Side-chain swaps in a minibinder against a Flavobacterium DUF4488 protein

The binder covers a surface of beta strands and adjoining loops on a DUF4488 domain-containing protein from Flavobacterium, where nonpolar side chains lie among charged ones. The binder itself is a largely helical protein of 65 residues.

Target sequence: MKAKFILLFLFVFCWNMHAQVDIQKRFQSDSRKYYIWNKEFEKYELKETEYENTIIDIREIGSKTNGYIVLCMYDNGQVRMHHGSIIEFTQTSEEEGTWLIRSKFMRAKLVYNPKENTITYLYDAEGKRYSKLMIFSVTPDEIPNASLKTVAKTDD

Starting binder: GLVLDVRADDAESVLEEPHPPGYLEAYVEFQAQRQGVPLDEAALARYVRRARRRLQRMVDRRRAA

All structures, and all verdicts on whether a swap helps, harms or preserves binding, are computed rather than measured. Each step modifies the best design so far and is compared with it. Swapped residues belong to the binder, and the residues they touch belong to the target.

Step 1. The swaps are Arg7 to Asp and His19 to Tyr, both in loops. Arg7 rests on Gln78 near the like-charged Arg80, and His19 lies against His83. The variant performs about the same in silico and is not kept. Asp7 contacts Arg80 and Tyr19 grazes Ser85, so relieving the charge repulsion brings no evident gain in this pairing.

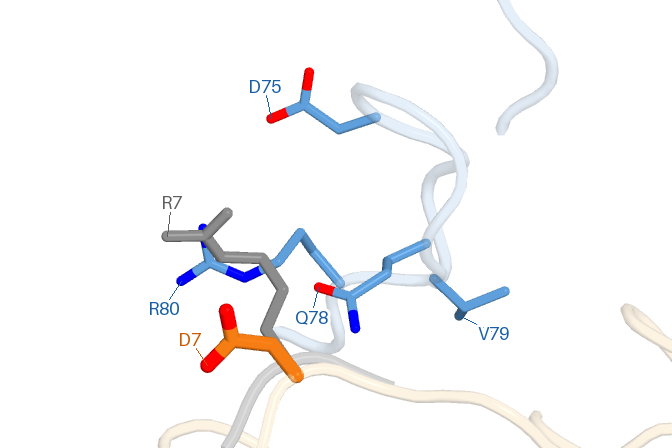
Arg7 to Asp beside target Gln78 and Arg80, with the old side chain gray, the new one orange and target residues blue. These views use one predicted model apiece and draw its polar contacts as dashes; some don't hold up in repeat predictions, and the text doesn't count them.

Step 2. Pro21 to Ala accompanies Phe30 to Glu. Pro21 only brushes the target, whereas Phe30, on helix 2, nestles among Asn53, Thr54, Ile55, Cys72, Met73, Tyr74 and Val79. By the model, this design is far less likely to bind. No reliable bound arrangement emerges, probably because burying a carboxylate on this largely nonpolar patch is costly.

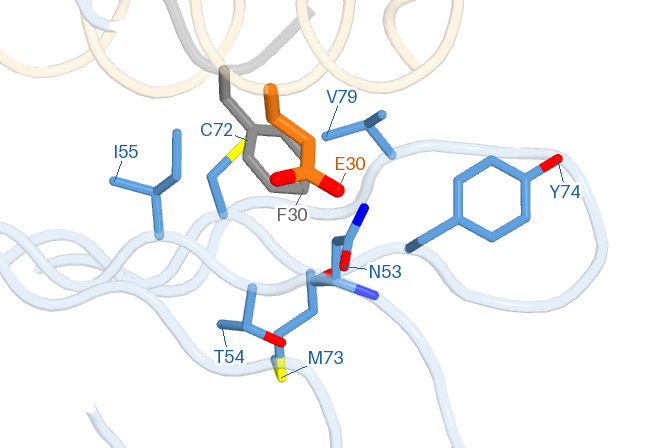
Phe30 to Glu, with target Ile55, Cys72, Tyr74 and Val79.

Step 3. Asp9 to Ser on helix 1 comes with Leu44 to Ile on helix 3. The original residues skim Arg80 and Thr150, respectively. The pair underperforms in silico. Neither replacement holds a lasting contact, but such marginal losses do not readily explain the result.

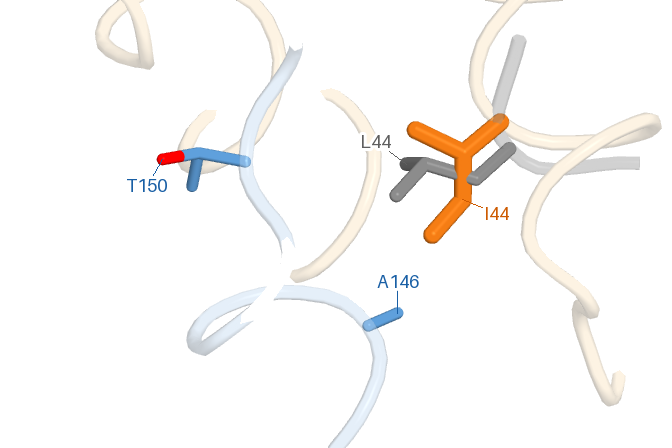
Leu44 to Ile, with target Ala146 and Thr150.

Step 4. The swaps are Glu17 to Pro and Arg34 to Ser. Loop residue Glu17 lies against His83, Ser103 and Lys104 and hydrogen-bonds to the Lys104 backbone, while Arg34, on helix 2, hydrogen-bonds to Tyr74. The model rates binding as less likely. Both positions disengage, and binder Ser13 leaves target Phe105. Proline cannot reproduce glutamate's side-chain hydrogen bond, although either swap could be responsible.

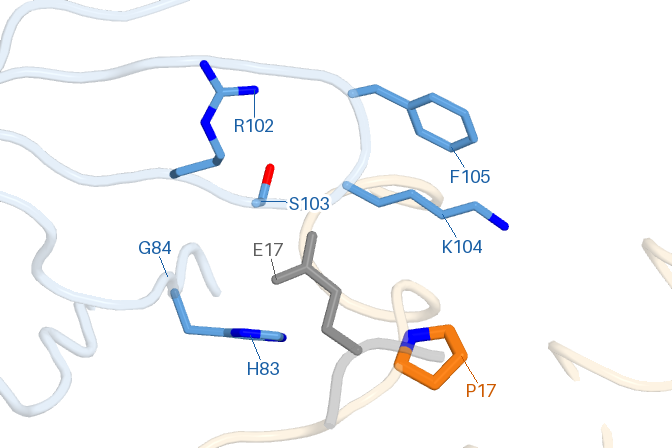
Glu17 to Pro, with target His83, Ser103 and Lys104.

Step 5. Ser13 to Ala is paired with Ala26 to Pro. Ser13, on helix 1, touches Phe105 and hydrogen-bonds to His83 through both side chain and backbone. Ala26, on helix 2, hardly reaches the strands around Asp57 and Val70. This design outperforms the start in silico by a wide margin and becomes the best design so far. Ala13 keeps the backbone bond and Phe105, while Pro26 settles on Asp57 and Val70. The binder shifts, bringing its Val6 onto Val79 and Arg80 and its Glu16 onto Phe105. Proline's compact ring may fill a gap, but the two swaps cannot be credited separately.

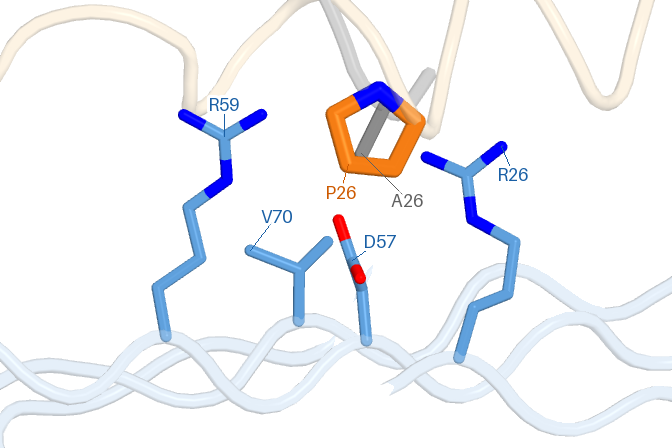
Ala26 to Pro, with target Arg26, Asp57, Arg59 and Val70.

Step 6. Helix 2 receives Tyr27 to Glu and Glu29 to Asp. Tyr27 covers Val79 and Met81, and Glu29 forms a salt bridge with target Arg26. The variant underperforms severely in silico. It docks differently, with Glu27 hydrogen-bonded to Tyr68 and Asp29 against His83. A charge probably suits the valine and methionine poorly, and the shorter acid may struggle to reach Arg26.

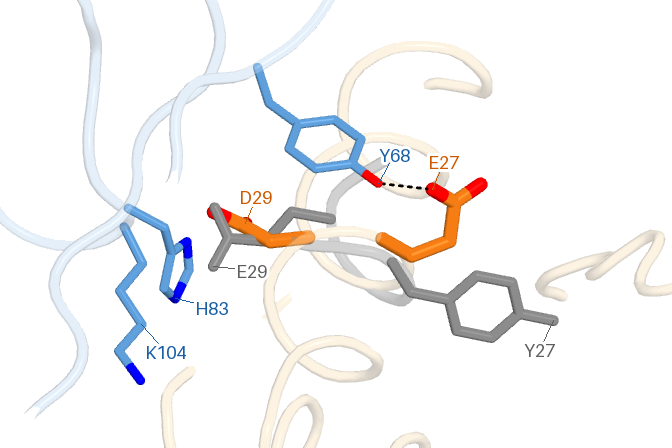
Tyr27 to Glu and Glu29 to Asp, with target Tyr68, His83 and Lys104 and the old binder overlaid on the new pose.

Step 7. Ala13 to Phe joins Glu17 to His. Ala13 meets His83 and Phe105, and Glu17 meets His83, Ser103 and the Lys104 backbone. The result is less likely to bind, by the model. Phe13 now lies on His83, Ser103 and Lys104, His17 has no stable partner, and binder Val6 and Arg7 lose their hold on Val79. The bulky ring may be a poor substitute for glutamate at this site.

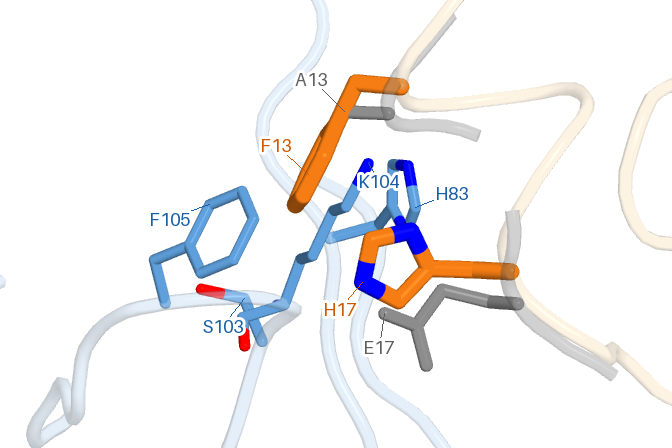
Ala13 to Phe and Glu17 to His, with target His83, Ser103, Lys104 and Phe105.

Step 8. The swaps are Glu17 to Asp, at the Lys104 backbone contact, and Pro26 to Tyr, over Asp57 and Val70. In silico, the design underperforms heavily. Asp17 loses contact, while Tyr26 keeps proline's partners and adds Tyr68. The binder moves, and its Val6 and Glu16 lose the contacts gained in step 5. Aspartate may be too short, and tyrosine too large to preserve the fit.

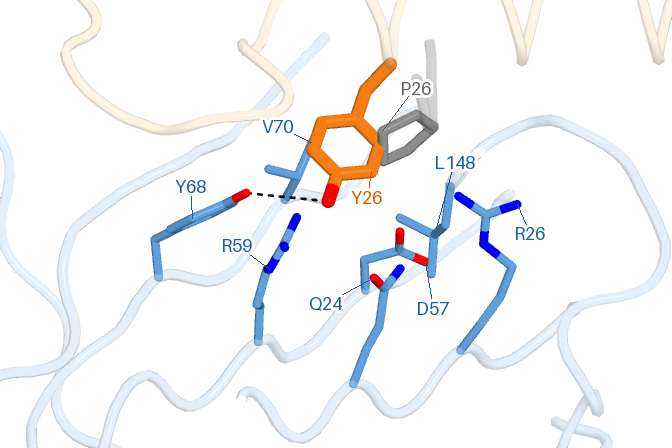
Pro26 to Tyr, with target Asp57, Tyr68 and Val70.

Step 9. Ala13 to Met comes with Glu41 to Lys. Ala13 contacts His83 and Phe105, while Glu41, on helix 3, has no regular partner. By the model, binding becomes less likely. Met13 retains Phe105 but loses the backbone bond to His83, and Lys41 merely grazes Lys149. Binder Val6 again lifts away, suggesting that bulk at position 13 disturbs the seating.

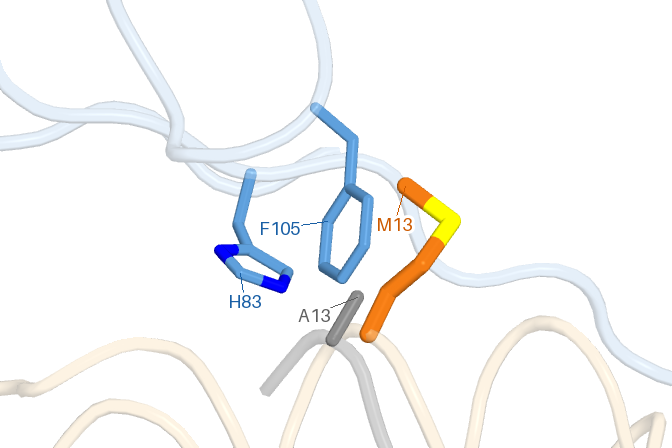
Ala13 to Met, with target His83 and Phe105.

Step 10. One loop receives Glu17 to Thr and His19 to Phe. Glu17 engages His83, Ser103 and Lys104, whereas His19 has no persistent contact at this stage. The combination underperforms in silico. In a shifted complex, Thr17 only brushes His83 and Ser85, and Phe19 skims Tyr68. Threonine is probably too short to reach the Lys104 backbone.

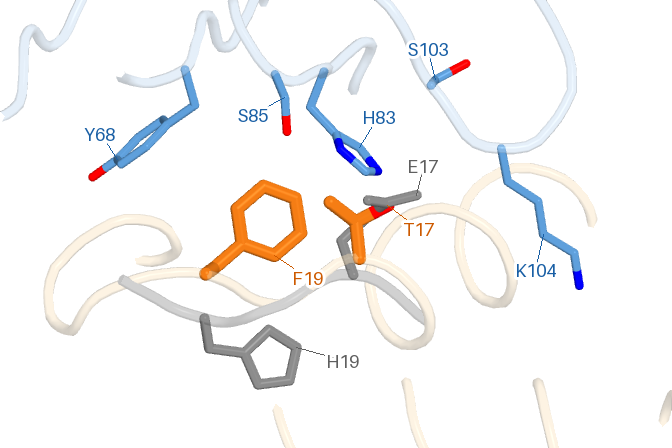
Glu17 to Thr and His19 to Phe, with target Tyr68, His83, Ser85 and Lys104.

Step 11. Helix 1 receives Glu12 to Gln and Ala13 to Lys. Glu12 lightly touches Phe105, and Ala13 rests on it while bonding to His83. The model finds this variant less likely to bind. Gln12 has no settled contact, and Lys13 keeps Phe105 without the His83 backbone bond. As with methionine, a long side chain seems to fit poorly.

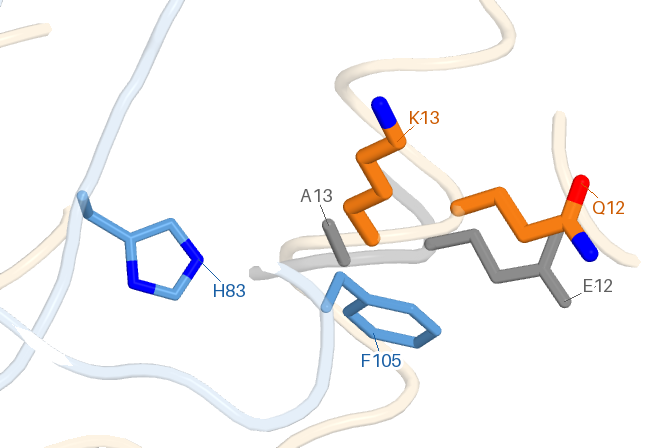
Glu12 to Gln and Ala13 to Lys, with target His83 and Phe105.

Step 12. Helix 2 receives Tyr23 to Ile and Tyr27 to Leu. Tyr23 leans on Tyr68 and hydrogen-bonds to it through its own backbone, while Tyr27 covers Val79 and Met81. The variant outperforms the best design so far in silico and replaces it. Ile23 contacts His83, and Leu27 sits on Cys72 and Met81. Smaller aliphatic groups may fit these strands more snugly than tyrosines, though neither swap is tested alone.

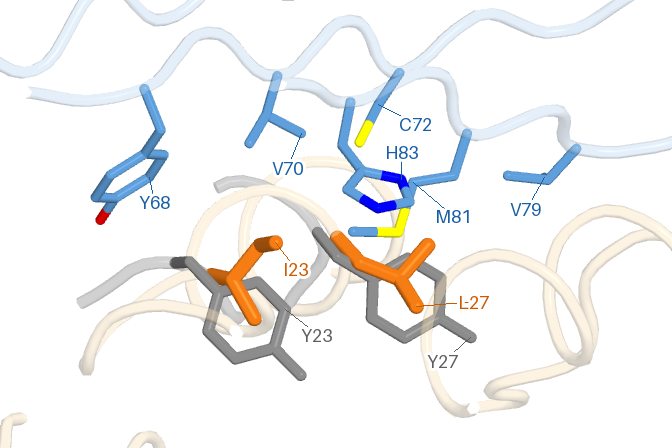
Tyr23 to Ile and Tyr27 to Leu, with target Tyr68, Cys72, Met81 and His83.

Step 13. Asp10 to Glu is paired with Pro20 to Leu. Asp10, on helix 1, forms a salt bridge with Arg80 and a hydrogen bond to the Met81 backbone. Loop residue Pro20 rests on Ile61 and Tyr68. This design is less likely to bind, by the model. Glu10 keeps only the salt bridge, and Leu20 comes away from the target. Preserving charge or nonpolar character is apparently insufficient when shape changes.

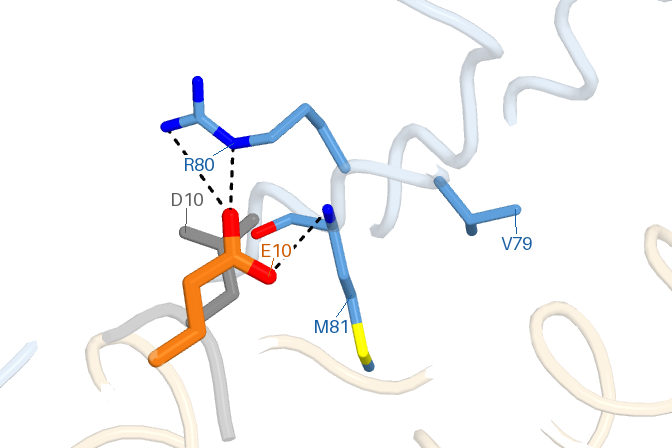
Asp10 to Glu, with target Val79, Arg80 and Met81.

Step 14. The swaps are Val6 to Met and Pro21 to Met, both in loops. Val6 touches Val79 and Arg80, and the Pro21 backbone hydrogen-bonds to Arg59 and Tyr68. Predicted binding is essentially unchanged, and neither swap is kept. These contacts disappear as the binder shifts, but new ones may compensate, including a salt bridge from binder Glu12 to Lys104.

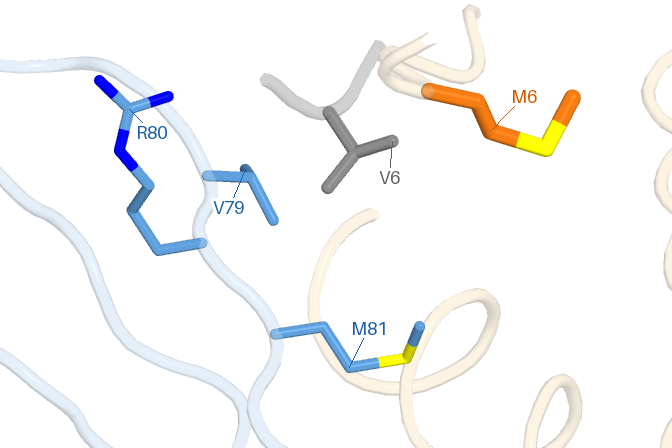
Val6 to Met, with target Val79, Arg80 and Met81.

Step 15. Asp10 to Gly accompanies Gly22 to Ala. Asp10 holds Arg80 and Met81, and the backbone of loop residue Gly22 bonds to Tyr68. The model judges binding far less likely. Gly10 just reaches His83, and Ala22 only grazes Arg59 and Tyr68. Although binder Asp9 takes over the Arg80 salt bridge, glycine loses the Met81 bond and may loosen helix 1. Alanine could also strain the loop.

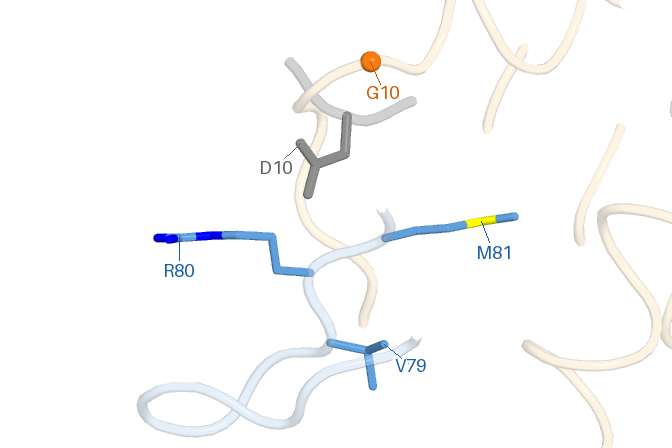
Asp10 to Gly, with target Val79, Arg80 and Met81.

Step 16. Arg7 to Ser comes with Phe30 to Glu. Arg7 touches Gln78 and Arg80 and pairs backbone to backbone with Val79, while Phe30 occupies the patch around Ile55 and Cys72. The variant underperforms greatly in silico. Ser7 preserves those contacts, but Glu30 keeps only Asn53, now with a hydrogen bond, and Tyr74. Together with step 2, this points to the exchange of a nonpolar ring for a charge as the likely cause.

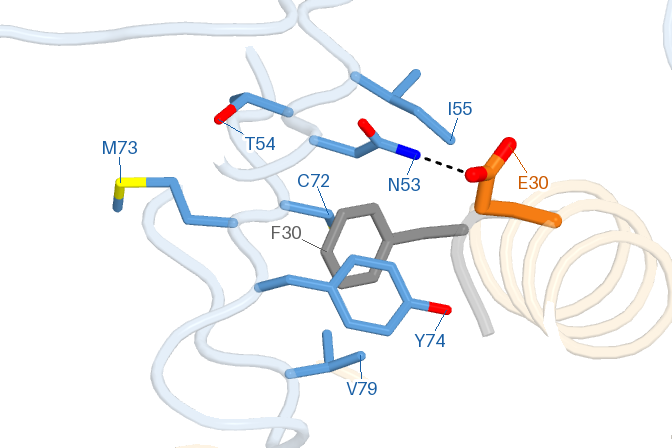
Phe30 to Glu, with target Asn53, Ile55, Cys72 and Tyr74.

Step 17. The swaps are Arg7 to Met, along Gln78, Val79 and Arg80, and Arg34 to Ala, against Tyr74 and Val79. By the model, the variant is about as likely to bind, and it is not carried forward. Met7 maintains the backbone pairing, Ala34 scarcely reaches Tyr74, and binder Glu25 gains a salt bridge with Arg59. Neither arginine seems essential, which suggests that the Glu17 swap matters more in step 4.

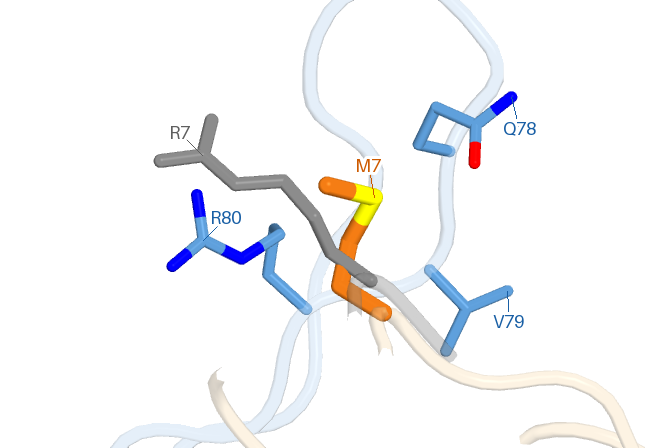
Arg7 to Met, with target Gln78, Val79 and Arg80.

The best design overall comes from step 12 and carries Ser13 to Ala, Tyr23 to Ile, Ala26 to Pro and Tyr27 to Leu. By the model, it is far more likely to bind than the start, and its interface is predicted with confidence.

Final binder: GLVLDVRADDAEAVLEEPHPPGILEPLVEFQAQRQGVPLDEAALARYVRRARRRLQRMVDRRRAA

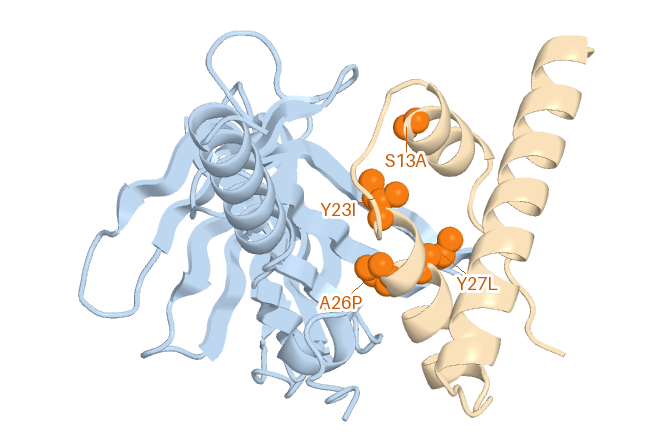
The whole final complex, with the target pale blue, the binder pale orange and side chains that differ from the start as orange spheres.

Against this target, the predictions favor a nonpolar face on binder helix 2: Phe30 on the patch around Ile55, Cys72 and Tyr74, a compact Pro26 over Val70, and aliphatic Ile23 and Leu27 against His83 and Met81, respectively. Around this face, they favor acids of particular lengths, with binder Asp10 reaching Arg80 and the Met81 backbone, and Glu17 reaching the Lys104 backbone. A small residue at position 13 appears to suit target Phe105. Binder Pro20, Gly22 and Glu29 are reasonable to retain, while positions 6, 7, 19, 21 and 34 each tolerate at least one replacement.

Because every swap is made in a pair, these preferences remain inferences. The predictions argue against acids at positions 27 and 30, bulky side chains at 13 and 26, and replacements at 10 or 17 that give up hydrogen bonds to the target's backbone.